Reading the interface of a minibinder against a bacterial RNase H domain

The surface this binder covers is mostly helical, with exposed hydrophobic side chains set among lysines, glutamates and an arginine. It belongs to a bacterial RNase H type-1 domain-containing protein, and the binder is a 70-residue minibinder with three helices. All structures and changes in binding here come from computation, not experiment.

Target sequence: MNSIVTLNIYTDGGSRGNPGDAAYGFYIETEEKRQVAKKGERLGTTTNNVAEYTGIYESLKWVSENLSLFPNLTKVNVFMDSLLAASQLKGIYKIKNAKLREIFFEIKSLEKKIKVPITYLHIPREQNRIADRLVNIALDGKY

Starting binder: QNVDESHNELLTEVFLDLAAKMSKAERREMIAMLKEMIAEGDAAGDKLTKAQRTLLIALKRAAKELEAQQ

This is the structural model for those sequences.
């Protein structure tokens, strides 16, 4: 019996200027590399860091709202190309930006709703190409 | 009031659970951070969204509980 026990989430966010026109993107797949979900969305004017955190938040919100699709889920991995964000989400660090603090605690509330272990992992940018592309498509309006 | 009561309870539990895993020094820093966020939320007043008001109430509940545990 094959069942989904792990979700691999790739997230990104960015802006053109900092602050500037911003977007986030996420891509969710199984360990077997089957697509589960993807999304890119413009955020208006904000910072790179807020966009990156928003992408993580939105990906976990999607999982929390769709948990019934994965009754055998045991683990979620969240991959990002920001070492700072990955480090901050592993534990409580001094986040001084007010908006990032708000998003951080909302992310932590989603962890509690999902209930399975969530691991935040830094990866090289070239391994995060799908999420990066979703950001750029959102910023470019798809053409 | 525009507050999501179930989400407020969830956030309050998040703050308390995080604090329970901390050293004494880390907990003092977390309490200080919660107080800064409360002051910012109080200063924003009517400009807060429903989500931000829900968070503000959870911050206040957690800070009160954590200080009582000191």
């Amino acid at each position: 019996m094959n069942s989904i026990v792990t979700l691999n989430i790739y997230t990104d966010g960015g802006s053109r200027g900092n602050p500037g026109d911003a977007a986030y993107g996420f891509y969710i797949e199984t360990e077997e590399k089957r697509q589960v979900a993807k999304k890119g969305e413009r955020l208006g004017t904000t910072t790179n860091n807020v966009a990156e955190y928003t992408g993580i938040y939105e990906s976990l919100k999607w999982v929390s709202e769709n948990l019934s699709l994965f009754p055998n889920l045991t683990k979620v991995n969240v991959f990002m190309d920001s070492l700072l964000a990955a480090s901050q989400l592993k534990g409580i660090y001094k986040i001084k930006n007010a908006k990032l603090r708000e998003i951080f605690f909302e992310i932590k509330s989603l962890e509690k709703k999902i209930k399975v272990p969530i691991t935040y992992l830094h990866i090289p940018r070239e391994q995060n190409r799908i999420a990066d592309r979703l950001v750029n498509i959102a910023l470019d309006g798809k053409y | 009031q525009n507050v999501d009561e179930s989400h407020n309870e969830l956030l309050t539990e998040v703050f308390l659970d995080l604090a329970a895993k901390m050293s004494k020094a880390e907990r003092r820093e977390m309490i200080a951070m919660l107080k800064e966020m409360i002051a910012e939320g109080d200063a924003a007043g009517d400009k807060l969204t429903k989500a931000q008001r829900t968070l503000l109430i959870a911050l206040k509940r957690a800070a009160k509980e954590l200080e009582a545990q000191q």

Each trial mutates the parent, meaning the best binder so far, and is judged against it.

Q: Binder Met33 and Met37, in helix 2, both rest on target Arg101 and Phe105. Is binding preserved, improved, or reduced following M33Y and M37T?

A: Greatly reduced, in the prediction. No reliable bound arrangement emerges. A bulky ring and a short polar side chain may fit poorly where flexible methionines lay, though their effects cannot be separated.

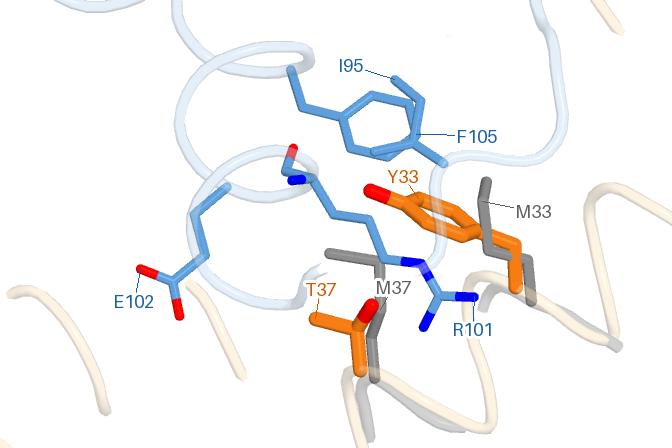
M33Y and M37T on the parent's pose, with old side chains gray, new ones orange, and target Ile95, Arg101, Glu102 and Phe105 blue. These views use one predicted model apiece and draw its polar contacts as dashes; the text follows the consensus of the predictions, so the two can differ.

Q: Binder Met22, in a loop, grazes target Ile92, while Glu29 in helix 2 forms a salt bridge with target Lys94. Do M22R and E29V help or hurt?

A: They hurt predicted binding badly, leaving the binder's placement uncertain. Removing an acid and adding a base may be unfavorable near a target lysine.

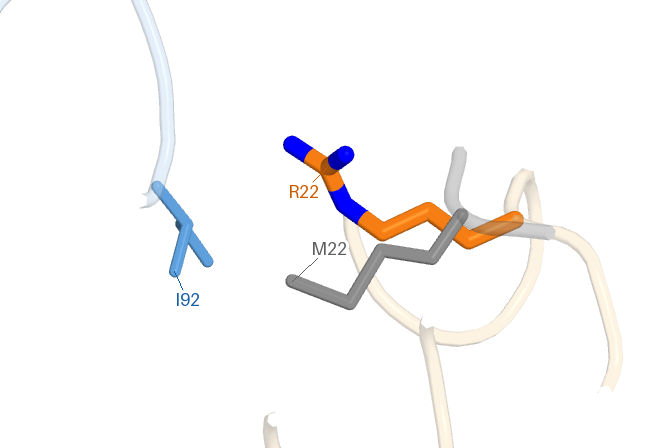
M22R on the parent's pose, beside target Ile92.

Q: Binder Leu18, in helix 1, lies against target Phe105, and Glu40 in helix 2 brushes target Ala98 and Arg101. What is your best estimate: do L18W and E40L strengthen, weaken or preserve binding?

A: They weaken it greatly, by this estimate. No convincing complex results, perhaps because tryptophan needs more room than leucine leaves.

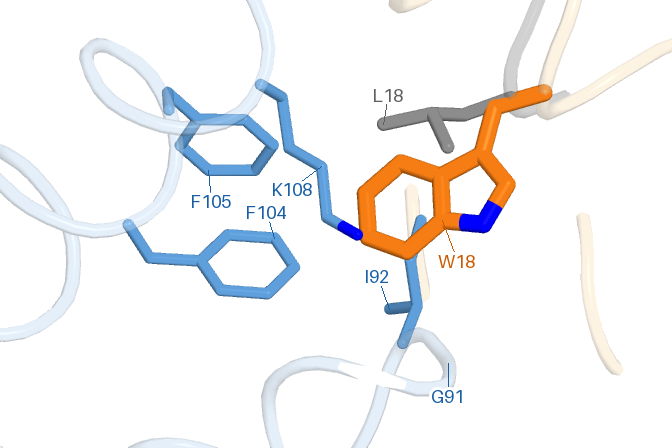
L18W on the parent's pose, near target Ile92, Phe104, Phe105 and Lys108.

Q: Binder Gln52, in helix 3, hydrogen-bonds to target Glu102, and Met22 just reaches target Ile92. How do M22V and Q52N change affinity?

A: They probably lower it sharply, as the prediction finds no dependable binding mode. The shorter asparagine may miss the hydrogen bond, though valine could also disturb the loop.

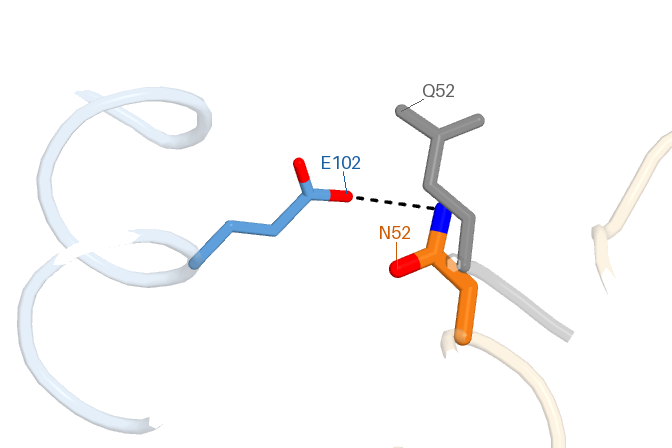
Q52N beside target Glu102.

Q: Binder Leu18 contacts target Phe105, and Glu29 pairs with target Lys94. If L18R and E29L were made, would binding suffer?

A: Yes, predicted binding would suffer severely. The binder cannot be placed with confidence, plausibly because a charge enters a hydrophobic contact while a salt bridge disappears.

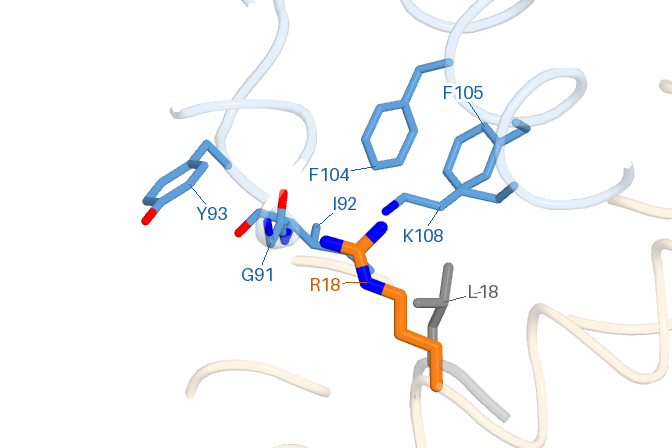
L18R on the parent's pose, near target Ile92, Phe104, Phe105 and Lys108.

Q: Binder Asn8, in helix 1, has no consistent target contact, and Ala51 in helix 3 skims target Glu106. Is binding preserved, improved, or reduced following N8V and A51R?

A: Improved, in the prediction, and both mutations enter the parent. Arg51 lies against target Tyr57 and Glu106, forming a salt bridge with the latter. Its reach and charge are the likely explanation, although Val8, still without a steady contact, could contribute indirectly.

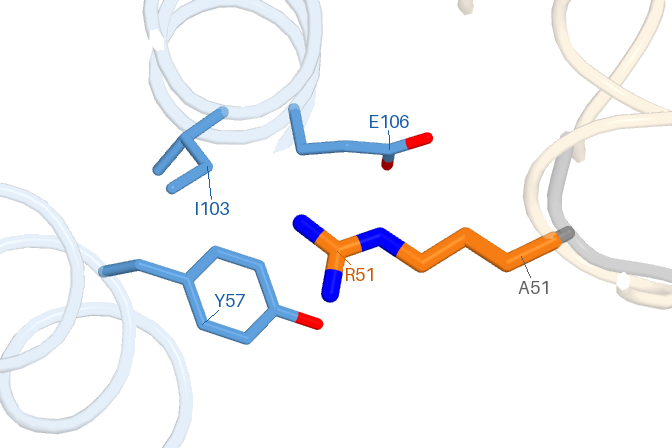
A51R with target Tyr57, Ile103 and Glu106.

Q: In binder helix 1, Leu10 nestles against target Ser109, Lys112 and Lys113, and Asp17 pairs with target Lys112. Do L10N and D17E help or hurt?

A: They hurt predicted binding. Glu17 keeps the salt bridge, while Asn10 hydrogen-bonds to target Ser109 and touches Lys112 but loses Lys113. The new hydrogen bonds may not repay the lost nonpolar packing.

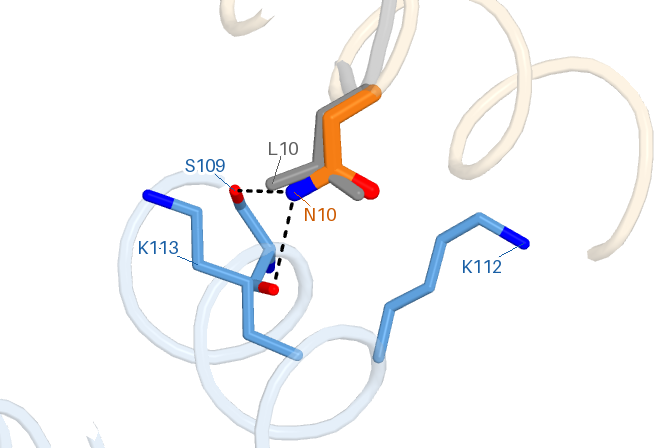
L10N with target Ser109, Lys112 and Lys113.

Q: Binder Leu10 covers that same patch, and Leu11 sits against target Glu106 and Ser109 in the starting model. By your best estimate, do L10K and L11V strengthen, weaken or preserve binding?

A: They weaken it severely, by this estimate, and no trustworthy pose remains. Lys10 may be repelled by the target's lysines, and valine is shorter and less suited to a helix than leucine.

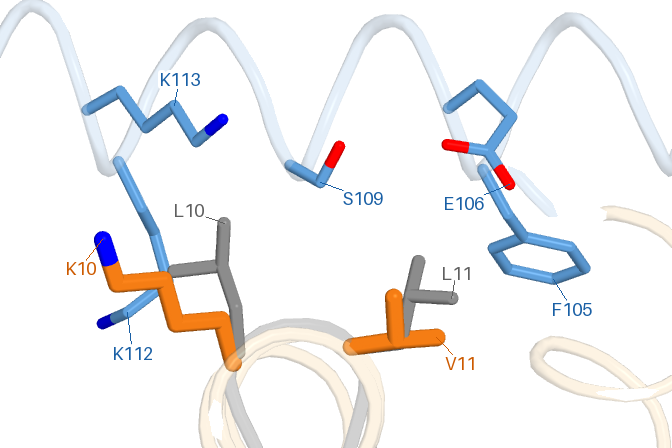
L10K and L11V on the parent's pose, near target Glu106, Ser109, Lys112 and Lys113.

Q: Binder Met33 touches target Ile92, Arg101 and Phe105, while Leu55 in helix 3 meets target Glu102. How do M33L and L55V change affinity?

A: They are expected to lower it greatly, and the complex is poorly defined. Both replacements are hydrophobic, suggesting that length and branching matter at one or both positions.

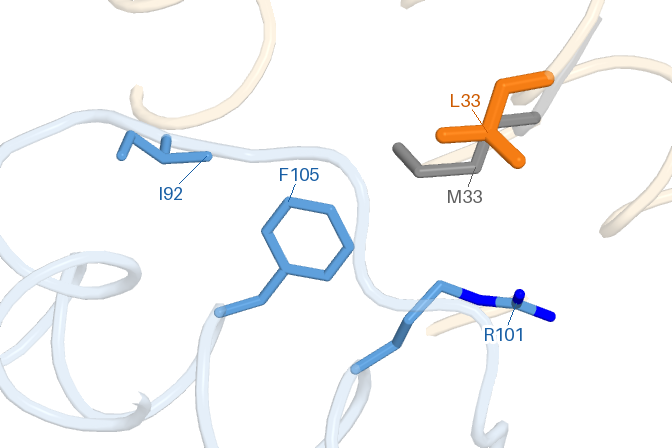
M33L with target Ile92, Arg101 and Phe105.

Q: Phe15 and Leu18, in binder helix 1, both lean on target Phe105. If F15L and L18F were made, would binding suffer?

A: Yes, predicted binding would suffer. Both new residues still touch target Phe105, and Phe18 adds target Phe104 and Lys108, so the contacts alone do not explain the decline.

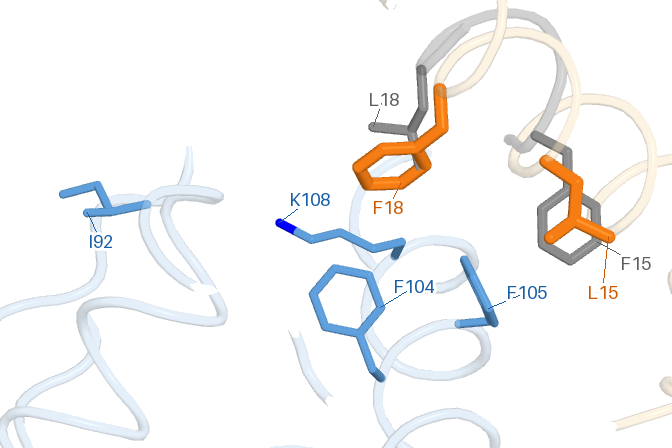
L18F and F15L with target Ile92, Phe104, Phe105 and Lys108.

Q: Binder Glu13, in helix 1, lies along target Lys112, and Phe15 contacts target Phe105. Is binding preserved, improved, or reduced following E13M and F15L?

A: Reduced, in the prediction. Both contacts persist, and binder Leu55 gains one with target Phe105. Losing an acid near target Lys112 may matter, but F15L now appears in two setbacks and could share responsibility.

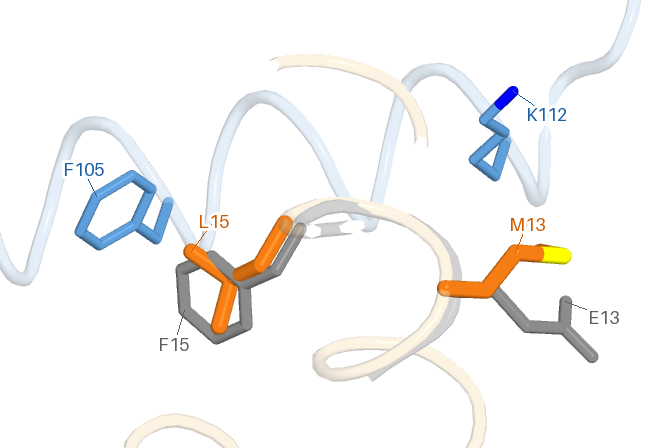
E13M and F15L with target Phe105 and Lys112.

Q: In binder helix 2, Met30 only grazes target Ile92, and Glu40 only grazes target Ala98. Do M30F and E40F help or hurt?

A: They help predicted binding, and both are carried forward. Phe30 settles against target Phe105, while Phe40 has no consistent contact in this model. Packing between aromatic rings is a plausible cause, though neither mutation is tested alone.

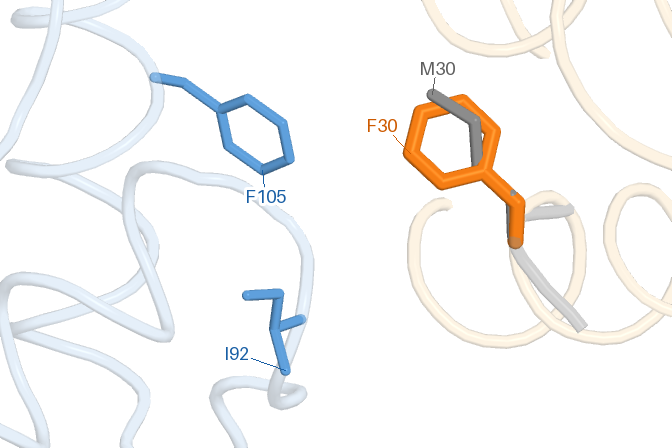
M30F with target Ile92 and Phe105.

Q: Binder Phe15 rests on target Phe105, while binder Ile57 in helix 3 makes no lasting target contact. Would you estimate that F15A and I57V strengthen, weaken or preserve binding?

A: They strengthen it, by this estimate, and both join the parent. Ala15 scarcely reaches target Phe105, but binder Leu34 and Leu55 now meet that ring, and binder Leu18 shifts from it to target Phe104. Alanine may free enough room for the helices to resettle, as leucine perhaps could not. Val57 may also contribute.

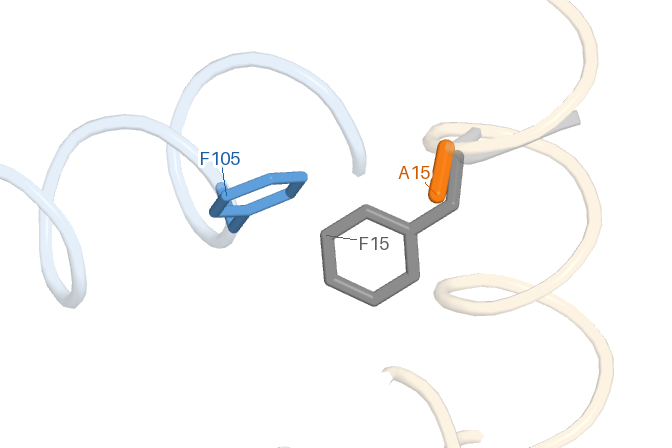
F15A beside target Phe105.

Q: In binder helix 3, Leu55 contacts target Glu102 and Phe105, and Leu59 also meets that ring. How do L55K and L59I change affinity?

A: They probably lower it steeply, with no credible complex predicted. Burying a lysine in the hydrophobic cluster is likely costly, and isoleucine's branching may add strain.

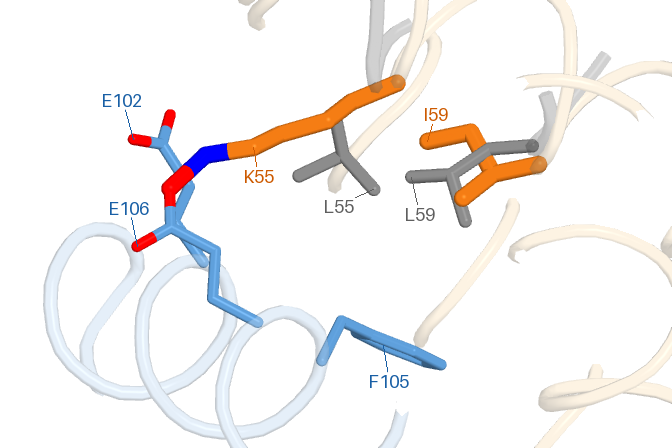
L55K and L59I with target Glu102, Phe105 and Glu106.

Q: Binder Asp17 pairs with target Lys112, and Arg51 touches target Tyr57 while bridging to Glu106. If D17E and R51K were made, would binding suffer?

A: No, predicted binding would hold about steady, and the parent stays. Glu17 retains its salt bridge. Lys51 loses the bridge to target Glu106 but still touches it and hydrogen-bonds to target Tyr57, which may compensate.

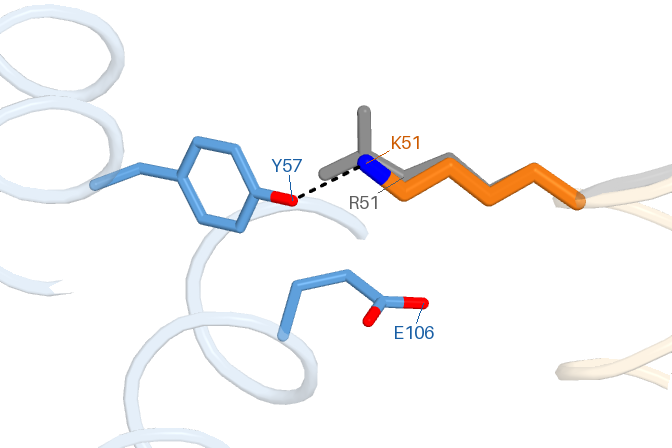
R51K with target Tyr57 and Glu106.

Q: Binder Val3, in a loop, has no regular target partner, and Leu59 lies against target Phe105. Is binding preserved, improved, or reduced following V3I and L59M?

A: Roughly preserved, in the prediction, and neither is kept. Met59 maintains the contact, suggesting it can stand in for leucine. Binder Glu29 loses its bridge to target Lys94, and binder Leu34 its packing against target Phe105, without evident net cost.

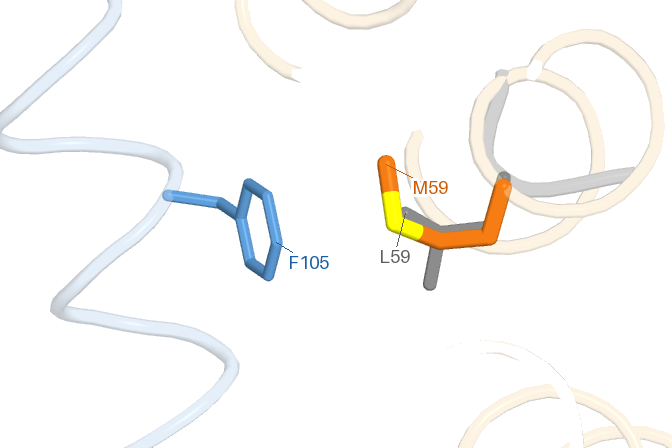
L59M beside target Phe105.

Q: Binder Leu11 now sits on target Phe105, and Glu29 pairs with target Lys94. Do L11E and E29D help or hurt?

A: They hurt predicted binding greatly. Asp29 keeps the salt bridge, but Glu11 brings a negative charge close to target Glu106, and binder His7 loses its hydrogen bond to that residue. Repulsion in place of hydrophobic packing is the likely cause.

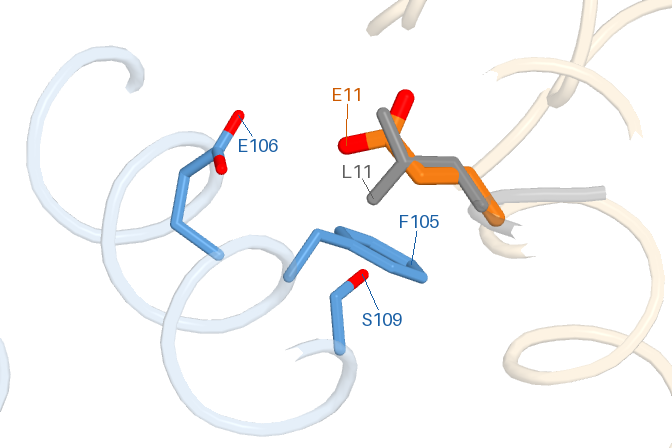
L11E with target Phe105, Glu106 and Ser109.

Q: Binder Ala15 lightly touches target Phe105, and Ala32 in helix 2 has no stable target contact. What is your best estimate: do A15P and A32P strengthen, weaken or preserve binding?

A: They weaken it drastically, by this estimate, leaving no clear bound arrangement. Proline lacks the backbone hydrogen-bond donor a helix needs, so one or both helices may be distorted.

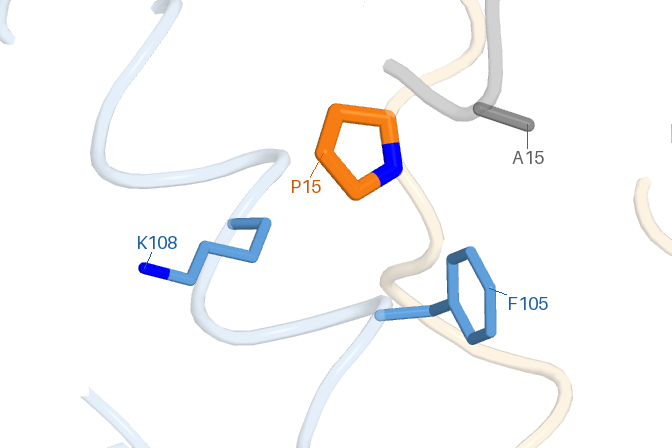
A15P on the parent's pose, near target Phe105 and Lys108.

Q: Binder Leu34, in helix 2, meets target Phe105, and Gln52 hydrogen-bonds to target Glu102. How do L34I and Q52H change affinity?

A: They probably leave it about unchanged, according to the prediction, and neither is adopted. Ile34 only brushes target Phe105, while His52 keeps the hydrogen bond and adds packing against target Glu102. The effects may be small or may cancel.

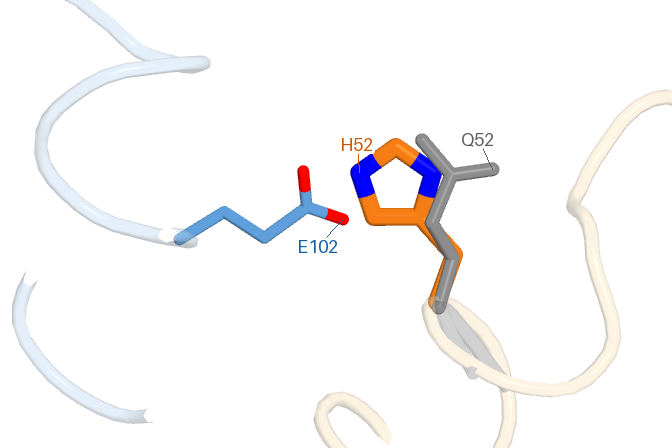
Q52H beside target Glu102.

The best design overall carries N8V, F15A, M30F, E40F, A51R and I57V. It ranks far above the start in predicted binding, with a confidently modelled interface.

Final binder: QNVDESHVELLTEVALDLAAKMSKAERREFIAMLKEMIAFGDAAGDKLTKRQRTLLVALKRAAKELEAQQ

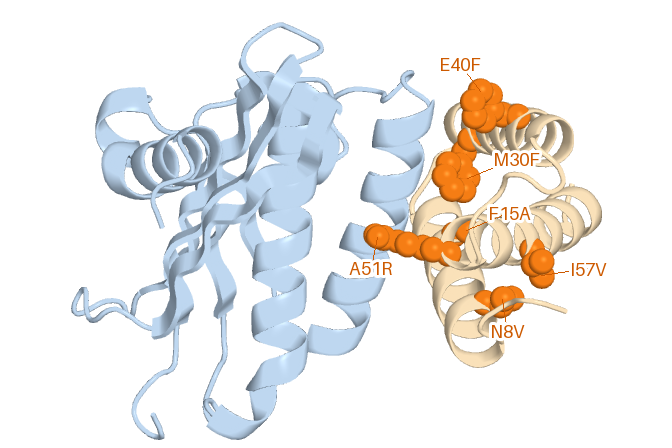
The final complex, with the target pale blue, the binder pale orange and side chains that differ from the start as orange spheres.

The predictions favor a binder that surrounds target Phe105 with well-fitted hydrophobic side chains, here Leu11, Phe30, Met33, Leu34, Met37, Leu55 and Leu59. Nearby they favor a small residue at binder position 15, with Leu18 on target Phe104 and Phe40 reaching target Ala98 in the final model. Because mutations come in pairs, each single-position preference is an inference.

Around that center, the favored binder complements the target's charges. Its Glu13 and Asp17 face target Lys112, Glu29 faces target Lys94, and Glu36 faces target Arg101. A long basic residue at binder position 51 and His7 meet target Glu106, while glutamine or histidine at binder position 52 hydrogen-bonds to target Glu102. Binder Leu10 supplies nonpolar packing against target Lys112 and Lys113.

The predictions disfavor variants with polar or charged residues at binder positions 10, 11, 18 and 55, large rings at 18, replacements for the methionines at 33 and 37, or prolines within the helices.